# An antibody Fv against bacterial ribosomal protein uS8

The target is the bacterial small ribosomal subunit protein uS8.

Target sequence: MTDPIADMLTRIRNANVVYRETVDVPASRMKRAIAQILKEEGFIRDYELVEDGKQGIIRLHLKYGPNRERVISGLKRISRPGLRVYAGYEELPRVLGGLGIAVLSTSKGIMTEKRARQEHIGGEVLCYVW

Starting Fv, with heavy (HC) and light (LC) chains each numbered sequentially: VH: EVQLVESGGGLVQPGGSLRLSCAASGFTLEKYYMHWVRQAPGKGLEWVASIDPILEMTSYADSVKGRFTISADTSKNTAYLQMNSLRAEDTAVYYCARGKEAIFSTNLAAEYWGQGTLVTVSS VL: DIQMTQSPSSLSASVGDRVTITCRASQSNPNDVAWYQQKPGKAPKLLIYSASTLASGVPSRFSGSRSGTDFTLTISSLQPEDFATYYCQQGNVVTLRATFGQGTKVEIK

Structure prediction before any mutation:
């Protein structure tokens, strides 16, 4: 696997377009941090760790509106192992004017661009969700 | 077949305004990065502006920021460049270019280009 | 913005020659780079994107590579239709900002 974050986002996208209740991804510290942000920002209902005798599985519980509206409209991988993408504090992106989020890896941890703006720090832009 | 056709160029006095249009066919403009790139006579390429229509994000070269506005009308499948407070140094051929599909791509490479439209800013 | 310093500004070569053009990024963590060919009176044509990926329909004699902040376009055996001006372009997908190198004119020796 050359881009585990891209793999996570692709699994979520595929499950979301067919209205699955859950999607499983191989666990990692970074993927757990991303899942936590998705939960806190209201893009997923919840997530849980499932033991599989190896690194574990993150089970994400996907969220839909009452009329089968997809809460996640899209996900996009930005920084990739072959080409890392950074934004300074003054250049932090604003996805859909703030209705979406950008997820960053910073010196203070994994956070949204909104929190990074409040903390006056930049970092590696991992993905967009909207 | 992908096509981009620019229009709206012409002669304008300094301080004037023009609106360039880029009519797209053969693809859904909303899905792609769109760019304006200009080339002064005998000079190299200069990036002017870009738009991601899906995520509603725009950006501008410092030389045009505050004077030019890029936009897209997805119902007309057309991109625009509104150019205000024009200066002699804005004289150039202006190209409209289609980037890659925005939802999947992480690069700004321009795959398809129009033929260009000439803007001349002269007293 | 990242500046792209392209070299040489021009070169003379014969058909069959190996031609190398370099762009150097002004920052240690450069953005994605593309290469374009432009003939007089024509719009640019994409050759390479993502530093080394050949665009559709581009002959395999064109190749791109990266070493640190240096990006290289190579034409392994120059053909008559390759006499043109070449530009590198960097772009940041987060800021939506791009810059072009100054161009390299490849002329018949």
């Amino acid at each position: 696997m050359t881009d585990p974050i891209a793999d996570m986002l692709t699994r979520i996208r595929n499950a979301n377009v067919v209205y699955r209740e859950t999607v499983d991804v191989p666990a990692s510290r970074m993927k757990r941090a991303i899942a936590q942000i998705l939960k806190e920002e209201g893009f997923i209902r919840d997530y849980e760790l499932v033991e599989d005798g190896k690194q574990g599985i993150i089970r994400l519980h996907l969220k839909y509106g009452p009329n089968r509206e997809r809460v996640i409209s899209g996900l996009k991988r930005i920084s990739r192992p072959g080409l890392r993408v950074y934004a300074g504090y003054e250049e932090l992106p604003r996805v859909l004017g703030g209705l979406g989020i950008a997820v960053l890896s910073t010196s203070k941890g994994i956070m949204t661009e909104k929190r990074a703006r409040q903390e006056h720090i930049g970092g590696e832009v991992l993905c967009y969700v909207w | 077949e992908v096509q981009l056709v620019e229009s709206g160029g012409g002669l304008v006095q300094p301080g004037g305004s023009l609106r360039l249009s880029c009519a797209a066919s053969g693809f859904t403009l909303e899905k792609y990065y769109m760019h304006w790139v200009r080339q002064a006579p005998g000079k190299g390429l200069e990036w002017v502006a870009s738009i991601d229509p899906i995520l509603e994000m725009t950006s501008y070269a410092d030389s045009v920021k505050g004077r030019f506005t890029i936009s897209a009308d997805t119902s007309k499948n057309t991109a625009y460049l509104q150019m205000n407070s024009l200066r002699a140094e804005d004289t150039a051929v202006y190209y409209c270019a289609r980037g890659k599909e925005a939802i999947f791509s992480t690069n700004l490479a321009a795959e398809y280009w129009g033929q260009g439209t000439l803007v001349t800013v002269s007293s | 913005d990242i500046q792209m310093t392209q070299s040489p500004s021009s070169l003379s070569a014969s058909v069959g020659d190996r031609v190398t053009i370099t762009c150097r990024a002004s920052q240690s963590n450069p953005n994605d780079v593309a290469w374009y060919q432009q003939k007089p009176g024509k719009a640019p044509k994409l050759l390479i994107y993502s530093a080394s990926t050949l665009a559709s329909g581009v002959p395999s004699r064109f190749s791109g590579s990266r070493s640190g902040t240096d990006f290289t376009l190579t034409i392994s055996s120059l053909q008559p239709e390759d006499f043109a001006t070449y530009y590198c372009q960097q772009g940041n997908v987060v800021t939506l900002r791009a810059t072009f190198g100054q161009g390299t004119k490849v002329e018949i020796k």

Every structure and every effect on binding described here is a computed prediction, not a measurement.

## The heavy-chain loops around target Lys76 and Leu96

The first mutant carries HC F104L, in CDR-H3, where the phenylalanine makes no steady contact with the target. It ranks about the same as the starting design. Leucine finds no partner either, which probably explains why the ring is not missed.

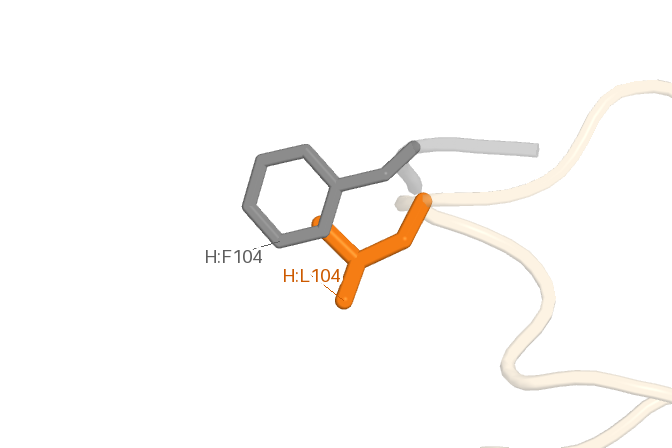
HC F104L, with the old side chain gray and the new one orange; target residues, blue in these close-ups, are too distant to appear here. Each close-up shows one of several predicted models, with close polar atoms joined by dashes; the text counts only contacts that most of the models share.

HC E56N shortens and neutralizes a CDR-H2 glutamate that lies against target Leu96. The ranking hardly moves. Asparagine rests on the same leucine, so this contact does not seem to need a charge.

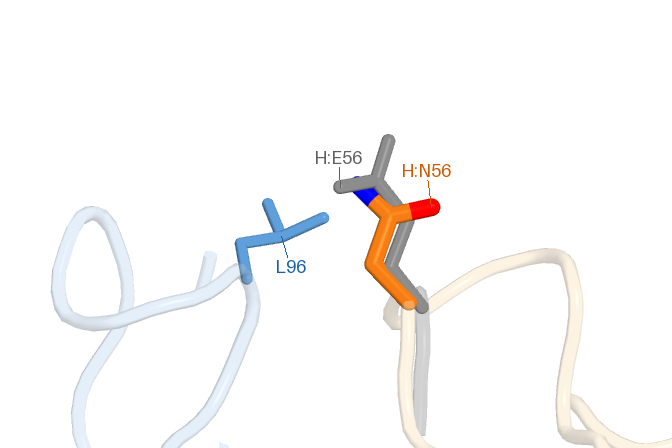
HC E56N beside target Leu96.

The next mutant pairs HC E56Q, at that same contact, with HC E111D, at a CDR-H3 position with no steady target partner. It ranks level with the start. Glutamine keeps the packing on target Leu96, and HC Asp111 stays out of the interface. Elsewhere, LC Asp1 comes close to target Glu91, a meeting of like charges with no evident net cost.

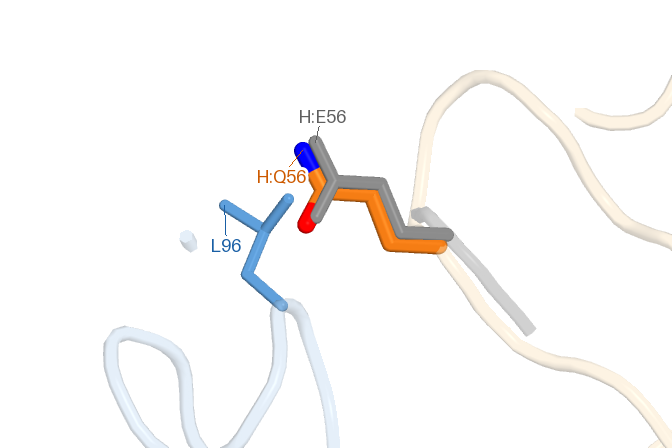
HC E56Q next to target Leu96.

HC Y33T and HC T106I together replace a CDR-H1 tyrosine that hydrogen-bonds to target Lys76 and a CDR-H3 threonine that sits on target Ile78. Again the mutant ranks about the same. HC Thr33 loses the hydrogen bond, while HC Ile106 leans on target Arg80. Either the tyrosine's bond is worth little or the new packing makes up for it.

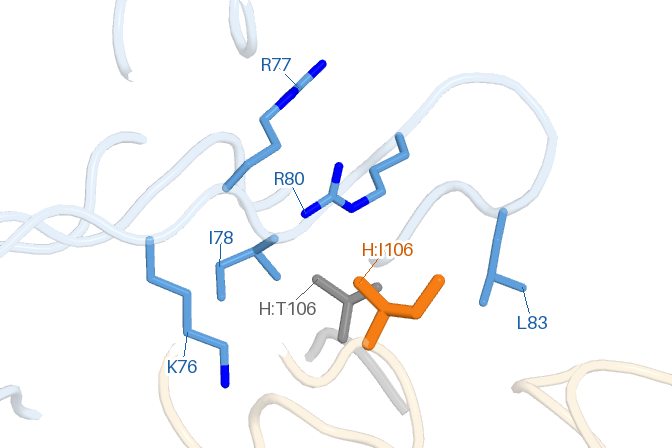
HC T106I among target Lys76, Arg77, Ile78, Arg80 and Leu83.

HC Y33N changes that tyrosine again, now alongside HC L55I. HC Leu55, in CDR-H2, nestles against target Val95, Tyr128 and Trp130, and its backbone hydrogen-bonds to that of target Leu96. The pair leaves the ranking essentially unchanged. HC Asn33 has no steady contact, and HC Ile55 keeps all of leucine's interactions except the one with target Trp130. LC Asp1 again approaches target Glu91. Isoleucine seems an acceptable fit for this hydrophobic patch.

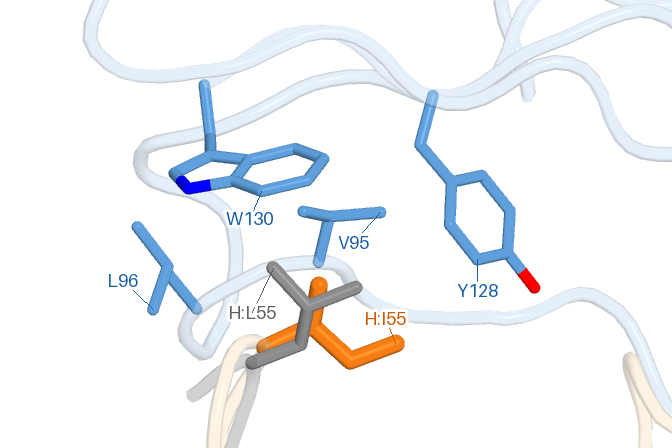
HC L55I against target Val95, Leu96, Tyr128 and Trp130.

## The light-chain loops around target Leu83 and Val125

In CDR-L1, LC N31D puts a charge on a residue that only grazes target Leu83. This mutant ranks neither better nor worse. The aspartate holds no steady contact, as might be expected at a tolerant edge of the interface.

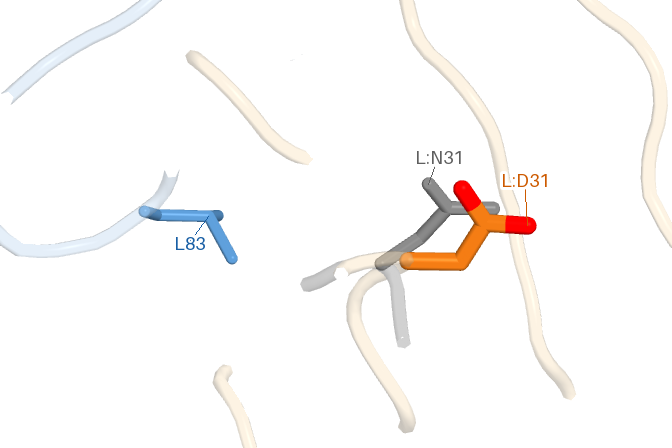
LC N31D near target Leu83.

LC V94W replaces a CDR-L3 valine tucked among target Val85, Pro93 and Val125. It ranks far worse than the start, and the complex can no longer be modelled with confidence. There are thus no new contacts to read, but an indole is probably too large for the space.

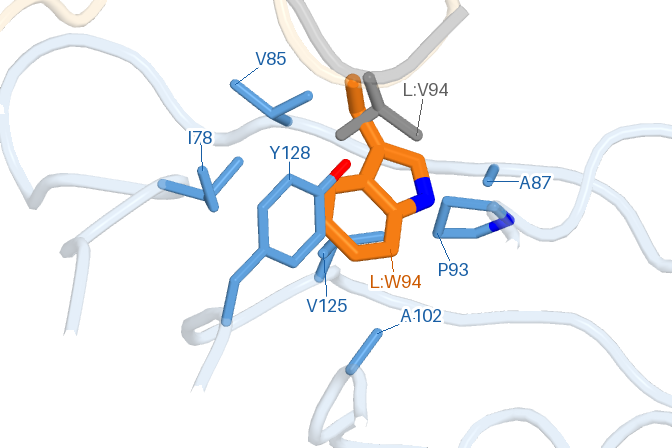
LC V94W laid onto the earlier design's pose, with target residues including Val85, Pro93 and Val125.

LC V94I adds just one carbon to that valine, in the same hydrophobic cluster. It too ranks far worse, with no reliable binding pose. Since isoleucine preserves both the hydrophobicity and the β-branching, I infer a tight limit on size here.

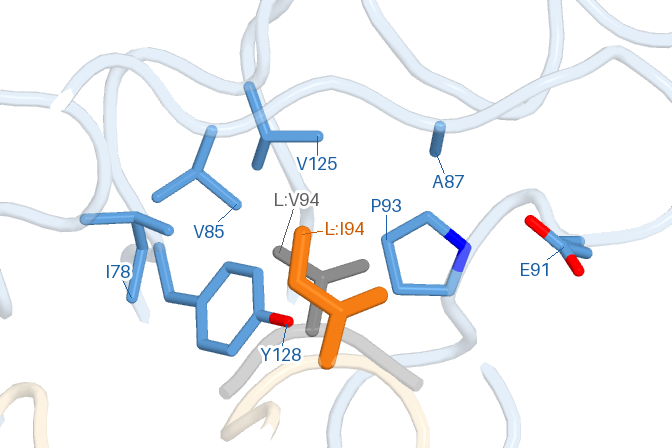
LC V94I surrounded by target residues including Ile78, Val85, Pro93 and Val125.

## The hydrophobic surface from target Trp130 to Pro93

HC L55Q and HC I103L change two residues that share target Trp130: the CDR-H2 leucine, which also touches target Val95 and Tyr128, and an isoleucine in CDR-H3. The mutant ranks far worse, and its placement on the target is uncertain. A polar amide may suit this surface poorly, or the altered branching at HC position 103 may spoil the fit; the two effects cannot be separated.

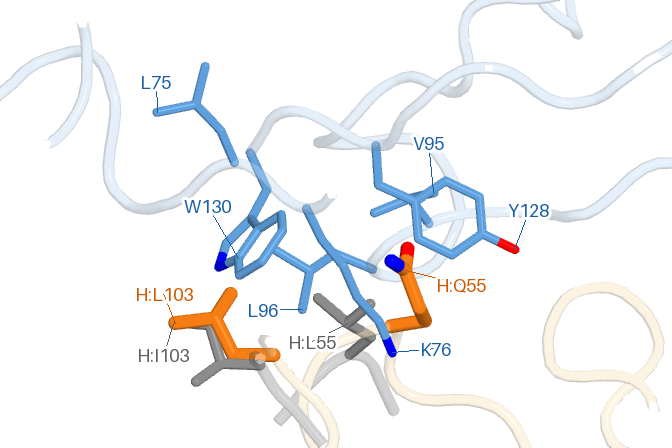
HC L55Q and HC I103L laid onto the earlier design's pose, near target Lys76, Val95, Tyr128 and Trp130.

With HC L55W and HC I103Y, the same two neighbours of target Trp130 become aromatic. This pair also ranks far worse than the start. No trustworthy pose emerges, and crowding by one or both rings is a plausible cause.

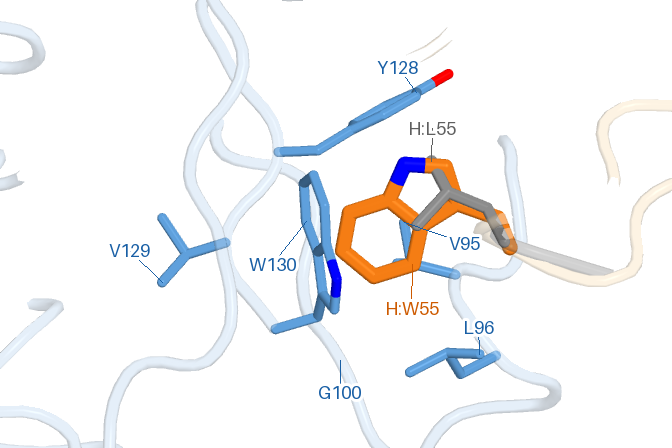
HC L55W laid onto the earlier design's pose, with target Val95, Leu96, Tyr128 and Trp130 nearby.

The next mutant combines HC L55I, at the leucine on target Val95, Tyr128 and Trp130, with LC N31D, at the asparagine brushing target Leu83. It ranks better and becomes the best design so far, so both swaps are carried forward. HC Ile55 holds target Val95 and Tyr128 and the backbone bond to Leu96, but lets go of Trp130. LC Asp31 has no steady partner, and LC Asp1 sits near target Glu91.

These contacts do not explain the gain. LC N31D was neutral alone, and HC L55I was neutral in the company of HC Y33N, so neither swap can take sole credit.

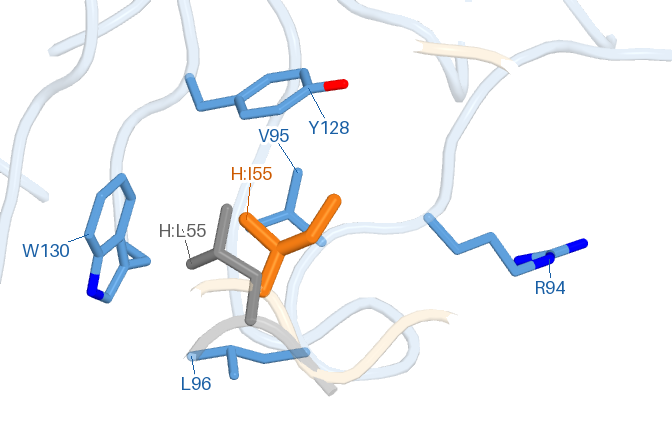
HC L55I with target Arg94, Val95, Leu96, Tyr128 and Trp130.

On this new background, HC I103D puts an acid in place of the isoleucine resting on target Trp130. The result ranks worse than the best design so far. Aspartate only skims target Lys76 and Trp130, so it appears to give up hydrophobic packing without earning a salt bridge to the lysine.

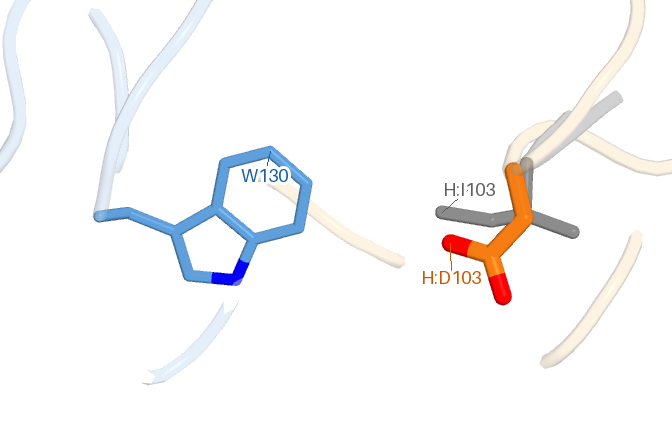
HC I103D beside target Trp130.

HC P53L and HC F104L alter residues in CDR-H2 and CDR-H3 that have no steady target contact. Together they rank worse. Neither leucine engages the target, but HC Ile55 gains contact with target Trp130, and LC Asn92 loses its hydrogen bond to the backbone of target Tyr86. HC F104L was neutral in the starting design, so I suspect the proline helps shape its loop, although its swap is not tested alone.

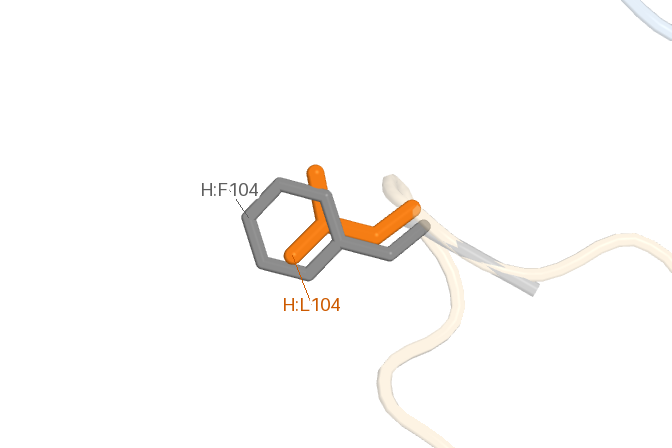
HC F104L, with no target residue near enough to be drawn.

HC M57E replaces a CDR-H2 methionine that lay against target Tyr128 at the start and touches target Pro93 in the best design so far. This mutant ranks far worse, and no dependable pose is found. The likely difficulty is the cost of stripping water from a carboxylate to set it against a nonpolar surface.

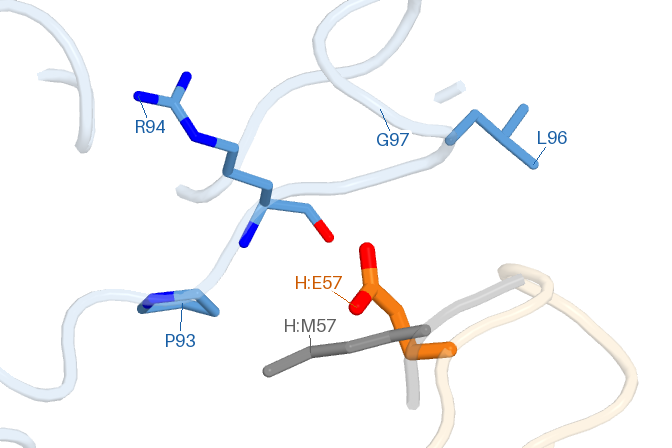
HC M57E near target Pro93, Arg94, Leu96 and Gly97.

## CDR-L3 and CDR-H2 along the target's Glu91–Leu96 loop

LC N92R changes the CDR-L3 asparagine that hydrogen-bonds to the backbone of target Tyr86. It ranks far better, and the swap joins the other two in the best design so far. Arginine keeps the backbone bond and adds a salt bridge to target Glu91, while LC Asp1 no longer lies close to that glutamate. HC Ile55 also picks up target Trp130, and LC Val94 loses target Val85. Better charge pairing around target Glu91 is the most likely source of the predicted gain in binding.

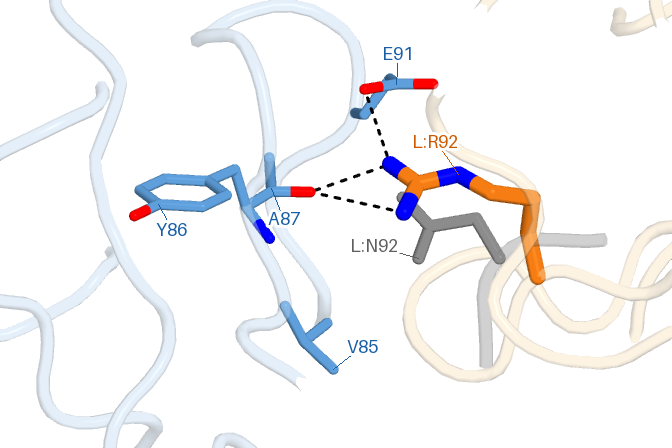
LC N92R with target Val85, Tyr86, Ala87 and Glu91.

HC E56L puts a hydrophobic side chain where the glutamate meets target Leu96. The mutant ranks on a par with the best design so far and is not kept. Leucine makes the same contact as glutamate, asparagine and glutamine, which suggests that this position is fairly indifferent to polarity.

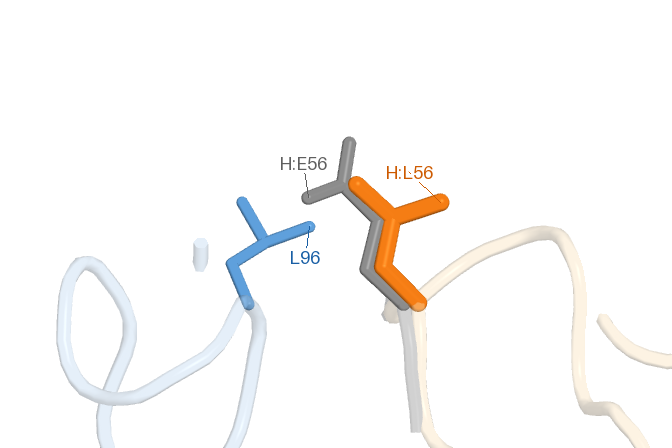
HC E56L alongside target Leu96.

HC I103T and LC V94N bring polar groups to two positions, the isoleucine on target Trp130 and the valine that now rests on target Val125. The combination ranks far worse and gives no convincing pose. Loss of hydrophobic packing is a reasonable guess, but either swap or both could be responsible.

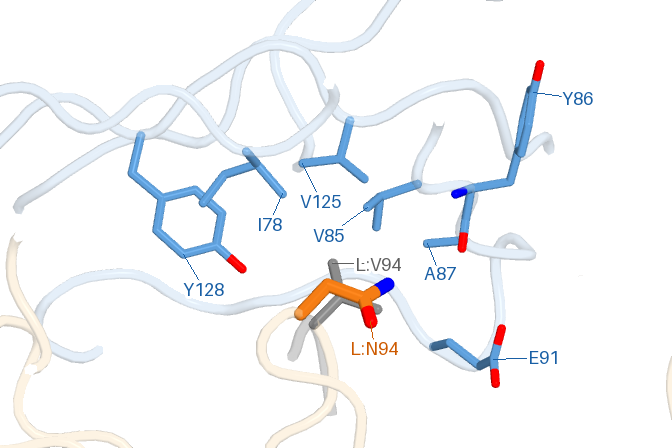
LC V94N laid onto the earlier design's pose, among target residues including Ile78, Val85 and Val125.

## The interface as a whole

The best design overall carries HC L55I, LC N31D and LC N92R. It ranks far better than the start, and its interface is predicted with confidence.

Final sequence: VH: EVQLVESGGGLVQPGGSLRLSCAASGFTLEKYYMHWVRQAPGKGLEWVASIDPIIEMTSYADSVKGRFTISADTSKNTAYLQMNSLRAEDTAVYYCARGKEAIFSTNLAAEYWGQGTLVTVSS VL: DIQMTQSPSSLSASVGDRVTITCRASQSNPDDVAWYQQKPGKAPKLLIYSASTLASGVPSRFSGSRSGTDFTLTISSLQPEDFATYYCQQGRVVTLRATFGQGTKVEIK

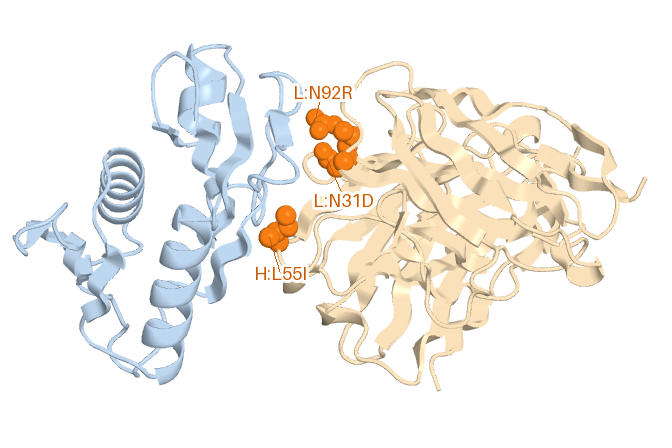
The final complex, with the target pale blue, the binder pale orange and the side chains changed by HC L55I, LC N31D and LC N92R as orange spheres.

The predictions favor a binder that covers the hydrophobic surface of uS8 with modestly sized nonpolar side chains. HC Ile55 sits on target Val95, Tyr128 and Trp130, with a backbone bond to Leu96. HC Ile54 and HC Ile103 also meet target Trp130, HC Met57 covers target Pro93, and LC Val94 fits against target Val125. Beside this surface, the clearest gain comes from a long, positive side chain, LC Arg92, which reaches both target Glu91 and the backbone of target Tyr86.

Around these positions, target Lys76 hydrogen-bonds with HC Tyr33 and the backbones of HC Ala102 and HC Ser105, although the tyrosine appears replaceable. LC Asp31 ends up against target Val85, and HC position 56 accepts acidic, polar and aliphatic side chains alike.

The predictions argue against enlarging LC Val94, even by one carbon, and against acids at HC positions 57 and 103. Less firmly, because the evidence comes from paired swaps, they discourage polar or aromatic replacements at HC positions 55 and 103, a polar residue at LC position 94, and the loss of HC Pro53.